# Side-chain swaps in a minibinder against a Rozella allomycis BRCT domain-containing protein

Target sequence: MARTAKFLVALCRGIPILNRKWLEDSAVMNSFQPYDSYYLKDSAAEKKYGFKLRESLKSANENLLFKNIVIYITEGVKPDANTLRTIIQAAGGRIVTELDANINSEEKLIIISCDDDQKIWHEINEMSGLPIHSAEFILTGVLRQKVEFENHILLNK

Starting binder, 66 residues: MIDEKIIEEMKEKMKEAMSEEDKKNFELYIDAEDPFSEEEKKMIEEGLKEALKKGVPPSLLKDKKN

This is the structural model for those sequences.
């Protein structure tokens, strides 16, 4: 299973996701198949990333995962900031381009970076006093529908 | 890959047959790293066009809860 923007956005919106087999079987049979037998299930991915797709979709339908979460992303992060922005926004969060952006008292700032951007980590830590997370905070967090403040850490505060 | 117009027609037709509780939009997951071959693409598109001509079977017209 690839964690594409399209898949993660659909998950964030609580939209049911079907396996491509629905198309395959409908084509082979020359007839519409009952779609409720084709909900995507990927036991290997669920085990690998520690989530249940059905439970995550239910949670996303009831809550906005990144409500009141403000995310700053360093330049070298993969997938790129535009891809992550579509996922973050679908989950109700917002991106800022500056560490000193206005953040109200209900919001929490999360810093996403990568090993390729290590050069700026000391400066970020001095400015913010916050830990630095990998992109897994977003990607795995969306799969699990959890804001994992103490996980996916590249640098503790 | 598969013509997206055909896919959208399939999705829209299926939604017409769904219960009010299931009438939400839905998505198809197709892994970009496991694409349909050109032979599969042709077969699938032709078979889906036939399914669209027939419409949703009456046996699928029901109210369903999760």
């Amino acid at each position: 299973m690839a964690r594409t923007a399209k898949f993660l956005v659909a998950l964030c919106r609580g939209i049911p996701i079907l396996n491509r087999k629905w198309l395959e079987d409908s084509a082979v049979m020359n007839s519409f198949q009952p779609y409720d037998s084709y909900y995507l299930k990927d036991s290997a991915a669920e085990k690998k990333y520690g989530f249940k797709l059905r439970e995550s979709l239910k949670s996303a339908n009831e809550n906005l995962l990144f409500k009141n979460i403000v995310i700053y992303i360093t330049e070298g992060v993969k997938p790129d900031a535009n891809t992550l922005r579509t996922i973050i926004q679908a989950a109700g969060g917002r991106i800022v381009t500056e560490l000193d952006a206005n953040i109200n008292s209900e919001e929490k700032l999360i810093i996403i970076s990568c090993d390729d951007d290590q050069k700026i980590w000391h400066e970020i830590n001095e400015m913010s006093g916050l830990p630095i997370h990998s992109a897994e905070f977003i990607l795995t967090g969306v799969l699990r529908q959890k804001v994992e403040f103490e996980n996916h850490i590249l640098l503790n505060k | 890959m598969i013509d997206e117009k055909i896919i959208e027609e399939m999705k829209e037709k299926m939604k017409e047959a769904m219960s009010e509780e299931d009438k939400k939009n839905f998505e198809l997951y197709i892994d970009a790293e496991d694409p349909f071959s050109e032979e599969e693409k042709k077969m699938i598109e032709e078979g889906l066009k036939e399914a669209l001509k027939k419409g949703v079977p009456p046996s699928l017209l029901k109210d369903k809860k999760n």

The target is a BRCT domain-containing protein from Rozella allomycis. Its site combines a short strand, I17 to N19, a helix bearing W22, L23 and A27, and a loop carrying N30 and F32. In the starting design, the binder's strand hydrogen-bonds to the backbone of target L18, while its first and third helices meet the target's helix and loop.

All structures and binding effects here are computed, and would need experiments to confirm them. Each trial starts from the working design, the best one so far.

## Trial 1: E27->I, D31->M and N66->L

Binder E27 rests against target I15, while D31 grazes target M1 and N66 grazes target Y39 and R54. With the three swaps, predicted affinity is lower, and they are dropped. The variant has no reliably modelled position on the target, so contacts cannot identify the cause.

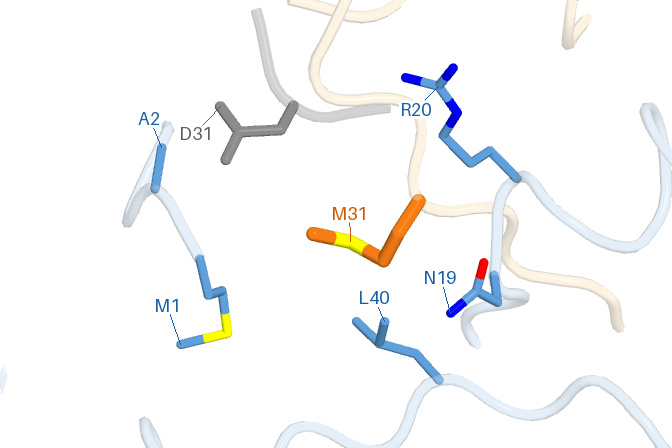
D31->M overlaid on the earlier pose, with the old side chain gray, the new one orange, and target M1, A2, N19, R20 and L40 blue. The close-ups each come from a single predicted structure, whose polar contacts are dashed; the text goes by what most predictions agree on, which may be fewer bonds.

## Trial 2: K5->E, K11->L and V56->I

Binder K5 and K11, in the first helix, make no lasting target contact, and loop residue V56 lies against target F32. The variant is predicted to bind much more tightly and becomes the working design.

Binder I56 stays on target F32, L11 brushes target L23, and E5 remains free. Elsewhere, binder E8 gains a salt bridge to target K6, and binder I30 meets target L18. Added nonpolar surface and better charge pairing may both help, but no single swap can be credited.

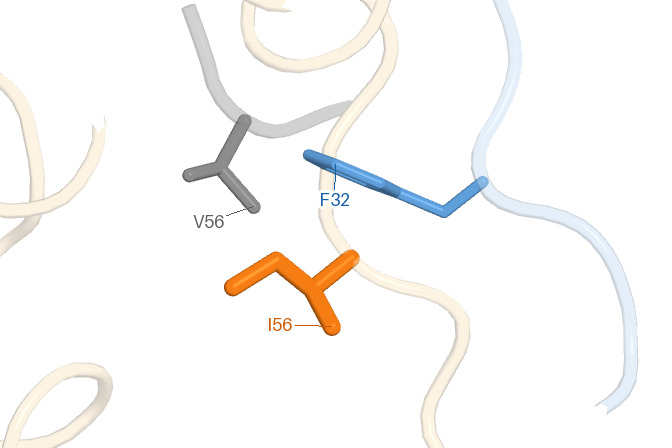
V56->I beside target F32, with the old binder overlaid on the new pose.

## Trial 3: E4->Y

In the first helix, binder E4 touches target T4 and K6, hydrogen-bonding to the former. Predicted affinity is essentially unchanged, and E4 stays. Tyrosine only skims those residues, suggesting that the hydrogen bond matters little or that shifts elsewhere offset its loss.

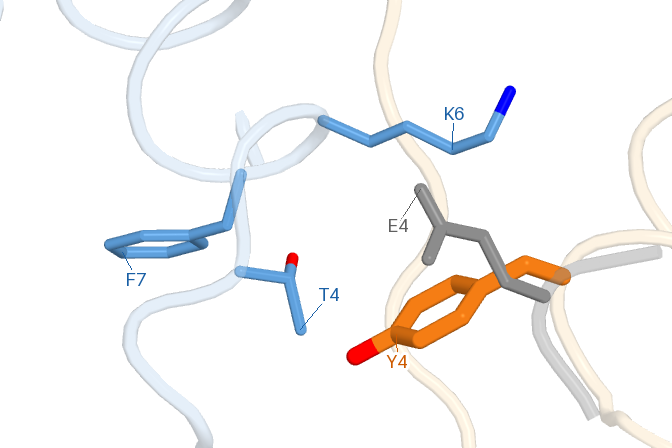
E4->Y near target T4, K6 and F7.

## Trial 4: A51->E

Binder A51, in the third helix, nestles against target N30, S31 and F32. Predicted affinity decreases sharply, so alanine is retained. Glutamate keeps these neighbors and adds a hydrogen bond to the backbone of target S31. That bond probably cannot repay the cost of fitting a larger, charged group into a close contact.

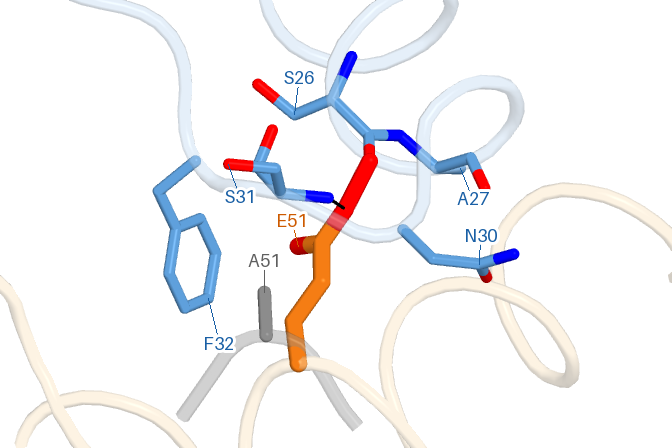
A51->E among target S26, A27, N30, S31 and F32.

## Trial 5: D31->E

Binder strand residue D31 forms backbone hydrogen bonds with target L18 and R20 and touches target L40. The variant is predicted to bind about as tightly and is not adopted. Glutamate preserves all these contacts, as might be expected where the bonds come from the main chain.

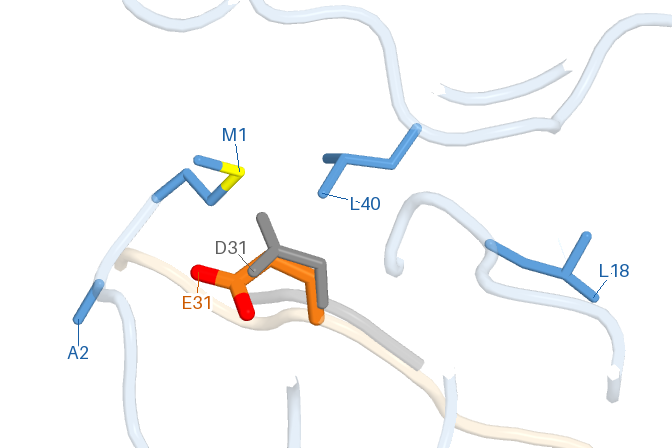
D31->E with target M1, A2, L18 and L40.

## Trial 6: I30->P

Binder I30 projects from the strand onto target L18, R20 and W22. The proline variant is expected to be a far weaker binder and is discarded. Its placement is uncertain. Proline lacks an amide hydrogen and restricts the backbone, so it may distort the strand as well as remove nonpolar packing.

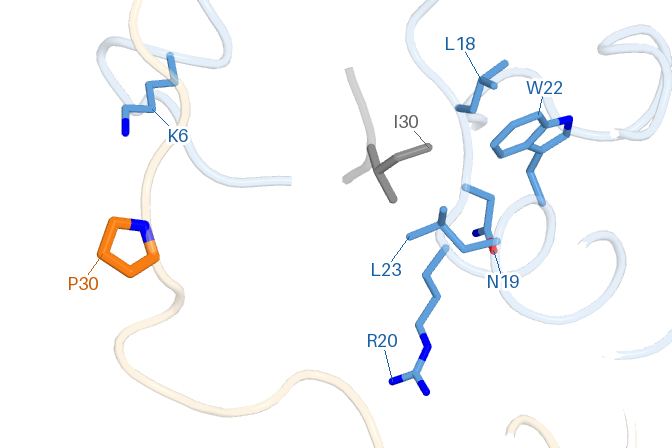
I30->P overlaid on the earlier pose, near target L18, R20, W22 and L23.

## Trial 7: F36->V

Binder loop residue F36 leans on target R20. Predicted affinity stays about the same, and the working design keeps F36. Valine still reaches the arginine, which suggests that this contact does not require an aromatic ring.

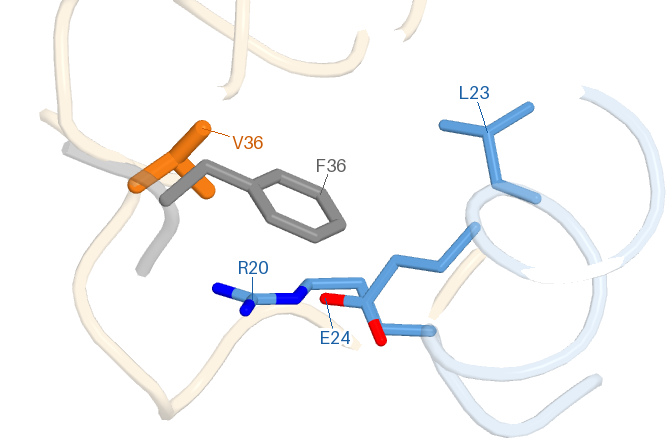
F36->V beside target R20, L23 and E24.

## Trial 8: L28->T, Y29->V and G55->F

Binder L28 touches target W22 and Y35, Y29 lies across target K6, F7, A10 and I17, and G55 grazes target F32. Together the swaps are expected to reduce affinity greatly, and none is kept. No dependable bound arrangement emerges. Shrinking two adjacent packing residues is a plausible cause, although replacing the loop glycine could also contribute.

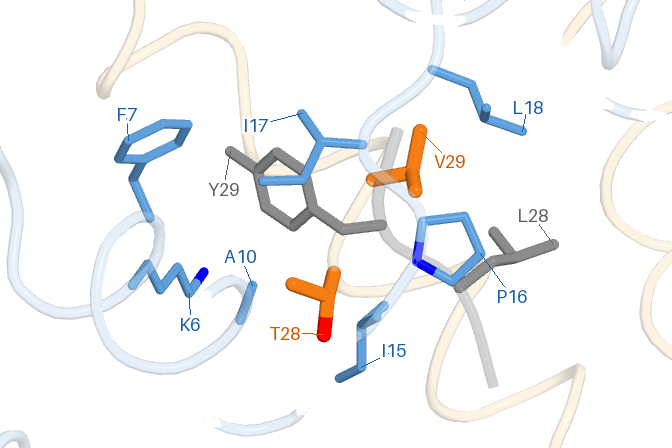
Y29->V and L28->T with target K6, F7, A10 and I15 to L18.

## Trial 9: F36->Q, A51->M and P57->W

Binder F36 contacts target R20, A51 contacts target N30 to F32, and P57 also meets target F32. Predicted affinity is much lower, and the working design stands. The complex cannot be modelled with confidence. Two enlarged side chains may crowd target F32, in keeping with the result of A51->E, but their effects are not separated.

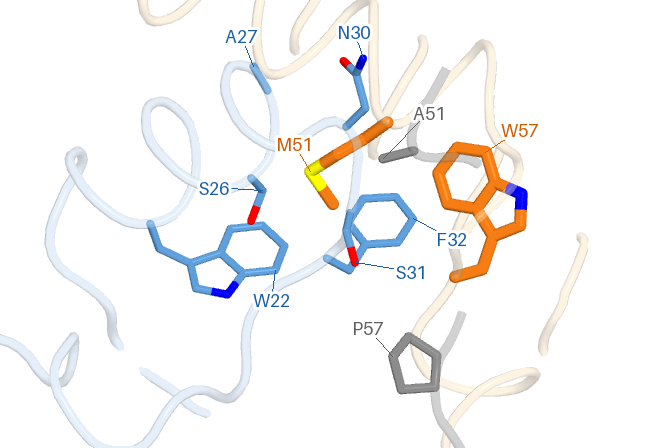
A51->M and P57->W overlaid on the earlier pose, around target W22, S26, A27 and N30 to F32.

## Trial 10: G47->A

Binder G47, in the third helix, makes glancing contact with target S26, A27 and N30. The variant is predicted to bind far more weakly, so glycine stays. No trustworthy pose is available to explain this. Alanine normally favors a helix, but here the chains may approach too closely to admit even a methyl group.

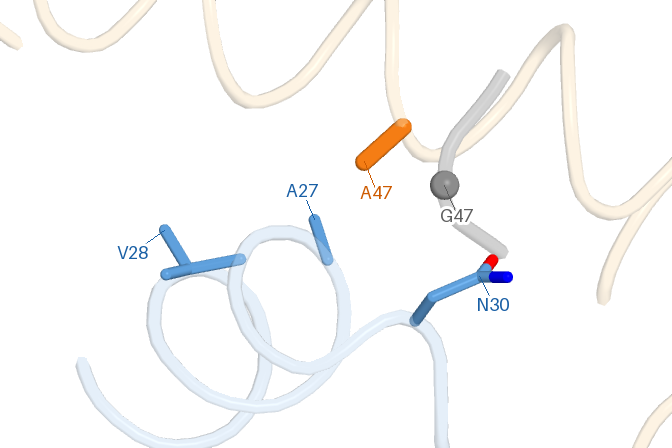
G47->A facing target A27, V28 and N30.

## Trial 11: Y29->V, I30->E and L48->V

Binder Y29 covers the patch around target F7, I30 meets target L18, R20 and W22, and L48 rests on target L23 and A27. Predicted affinity decreases steeply, and the swaps are dropped. The binding geometry is unresolved. Lost nonpolar surface and a charge introduced among hydrophobic residues are both possible causes.

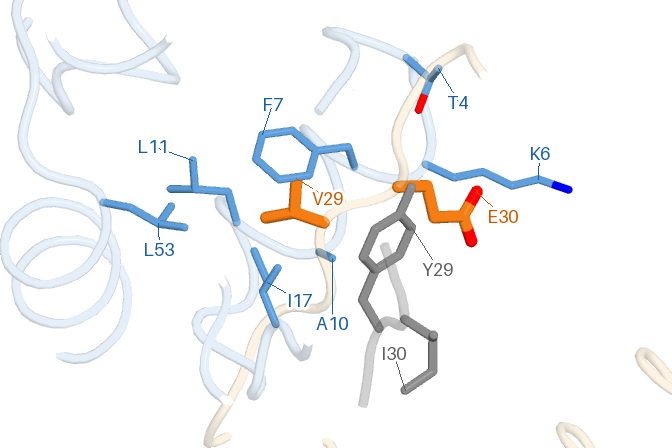
Y29->V and I30->E overlaid on the earlier pose, with target residues including K6, F7, A10 and I17.

## Trial 12: I6->F

Binder I6, in the first helix, has no persistent contact with the target. The swap is expected to enhance affinity and joins the working design.

Phenylalanine only brushes target L23. Meanwhile, binder M14 gains contact with target W22, and binder L28 with target P16 and L18, while some other contacts lapse, including binder I30 with target L18. The benefit may be indirect, with the ring adjusting how the binder settles onto the site.

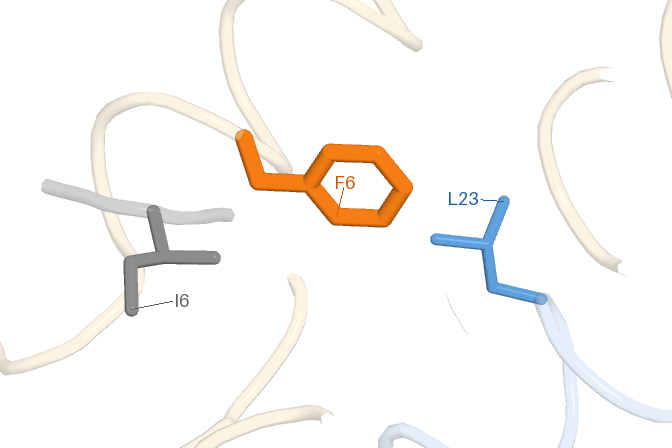
I6->F near target L23.

## Trial 13: L28->F, E50->Q and L52->M

Binder L28 now sits among target P16, L18, W22 and Y35, while E50 touches target N30 and L52 touches target F32. The variant is expected to be a weaker binder and is set aside. Binder Q50 and M52 keep their partners, but F28 loses target P16 and Y35. This points to a poorer fit of the ring, without isolating it.

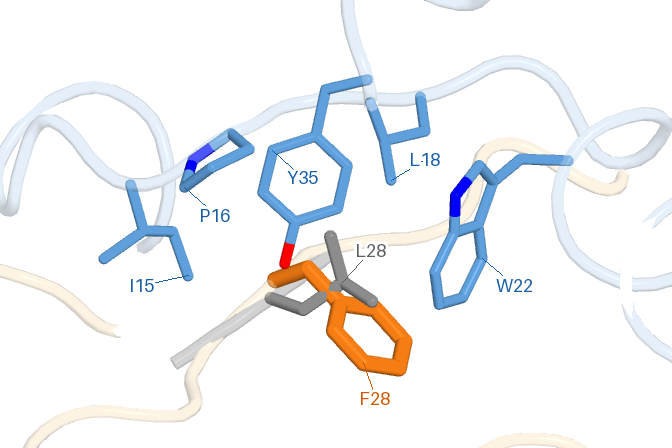
L28->F among target I15, P16, L18, W22 and Y35.

## Trial 14: L48->H

From the third helix, binder L48 contacts target L23, A27 and F32. Predicted affinity hardly changes, and leucine remains. Histidine keeps those contacts, reaches target S26 and hydrogen-bonds to the backbone of target L23. The new bond may roughly balance the cost of burying a more polar group.

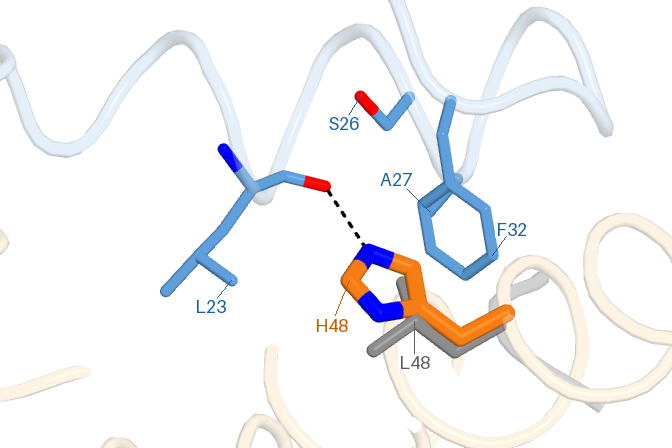
L48->H against target L23, S26, A27 and F32.

## Trial 15: Y29->W

Binder Y29 spans target K6, F7, A10, I15 and I17, and its backbone pairs with target P16 and L18. With tryptophan, predicted affinity is lower, so tyrosine stays. The contacts are the same and do not explain the difference, though the larger ring may fit less comfortably.

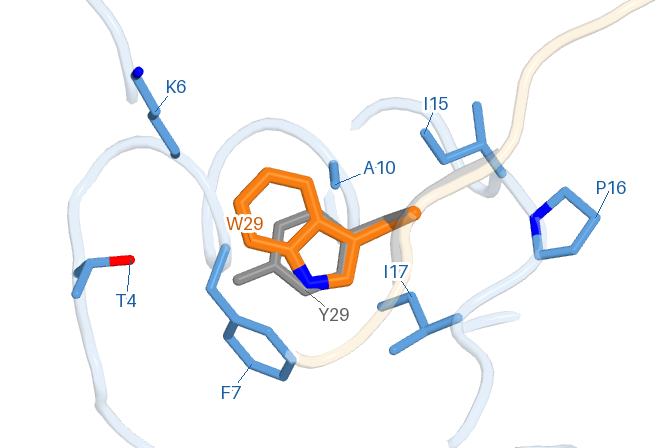
Y29->W with target K6, F7, A10 and I15 to I17.

## Trial 16: L28->Y

Just before the strand, binder L28 touches target P16, L18, W22 and Y35. This variant is predicted to bind much more weakly and is not kept. Tyrosine loses target W22, and binder L60 loses its backbone hydrogen bond to target Y35. As with phenylalanine, a flat ring seems poorly suited to the space that leucine fills.

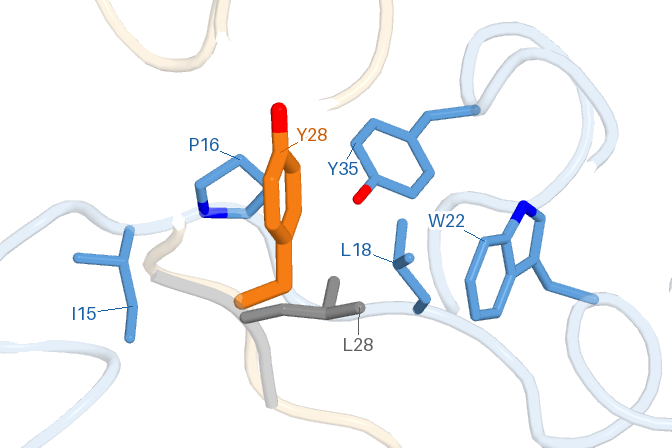
L28->Y among target I15, P16, L18, W22 and Y35.

## Trial 17: E4->D

In the working design, binder E4 forms a salt bridge with target K6. The swap is expected to leave affinity about the same and is not carried forward. The shorter aspartate scarcely reaches the lysine, so this bridge probably contributes little, as is common for ion pairs exposed to water.

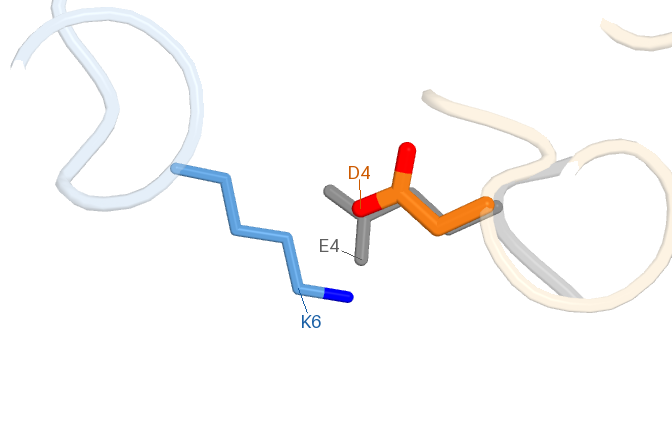
E4->D beside target K6.

## Trial 18: E4->K, F36->Y and L60->M

Binder E4 pairs with target K6, and F36 touches target R20 and E24. Binder L60 lies against target W22, F32 and Y35, with a backbone hydrogen bond to the last. Predicted affinity decreases, and the swaps are dropped.

Binder K4 puts a positive charge near target K6, M60 keeps its packing but loses the hydrogen bond, and Y36 gains one to the backbone of target R20. Repulsion or the lost bond could be responsible.

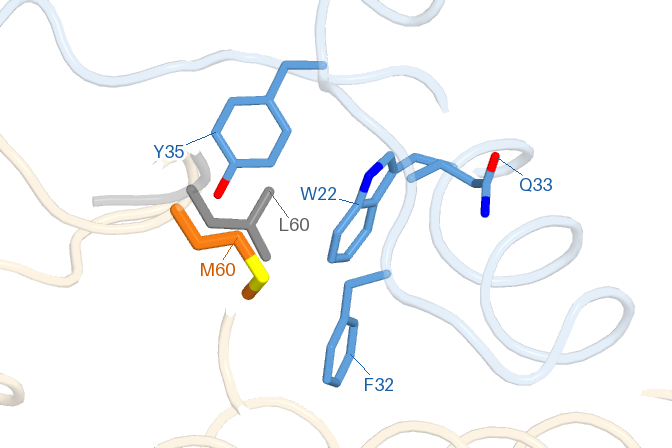
L60->M near target W22, F32, Q33 and Y35.

## Trial 19: I30->F

Binder I30 rests against target R20, W22 and L23. The swap is expected to reduce affinity greatly, and isoleucine is retained. Phenylalanine keeps target W22 and L23 but exchanges R20 for L18. This modest shift does not fully explain the result, but shape appears to matter here as well as hydrophobicity.

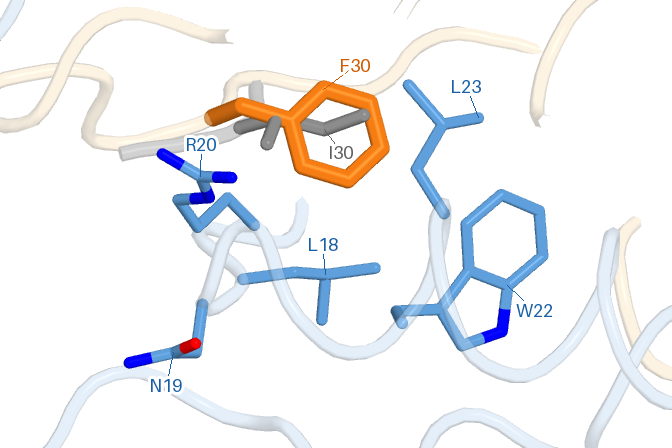
I30->F with target L18, N19, R20, W22 and L23.

## The final design and what the target favors

The best design carries K5->E, K11->L and V56->I from trial 2 and I6->F from trial 12. It is expected to be a much stronger binder than the starting design, and its interface is modelled with confidence.

Final sequence: MIDEEFIEEMLEKMKEAMSEEDKKNFELYIDAEDPFSEEEKKMIEEGLKEALKKGIPPSLLKDKKN

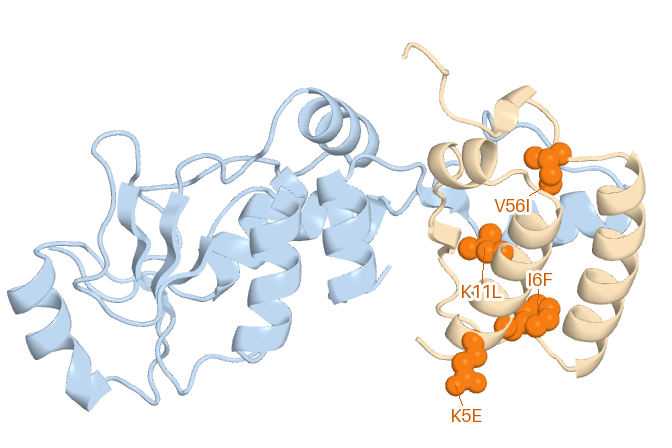
The final complex, with the target pale blue, the binder pale orange and the side chains that differ from the start as orange spheres.

The predictions favor a binder strand whose backbone, at positions 29 and 31, pairs with target P16, L18 and R20, supported by closely fitted side chains. These are leucine at binder 28 against target W22 and Y35, tyrosine at 29 over target F7 and I17, and isoleucine at 30 against target W22 and L23. Aromatic rings at 28 or 30, tryptophan at 29 and proline at 30 are disfavored.

Where the binder's third helix passes target A27 to F32, the predictions favor very small residues: glycine at 47 and alanine at 51. Nonpolar binder residues M14, L48, L52, I56, P57 and L60 surround target F32. Phenylalanine is preferred to isoleucine at binder 6, while E5, L11 and I56 are supported only as a set.

Other binder positions are more permissive, with little predicted change for tyrosine or aspartate at 4, glutamate at 31, valine at 36 or histidine at 48. A positive charge beside target K6 may be best avoided, although it appears only alongside other swaps. Across the site, the predictions favor side chains of the proper size and shape over an extra hydrogen bond.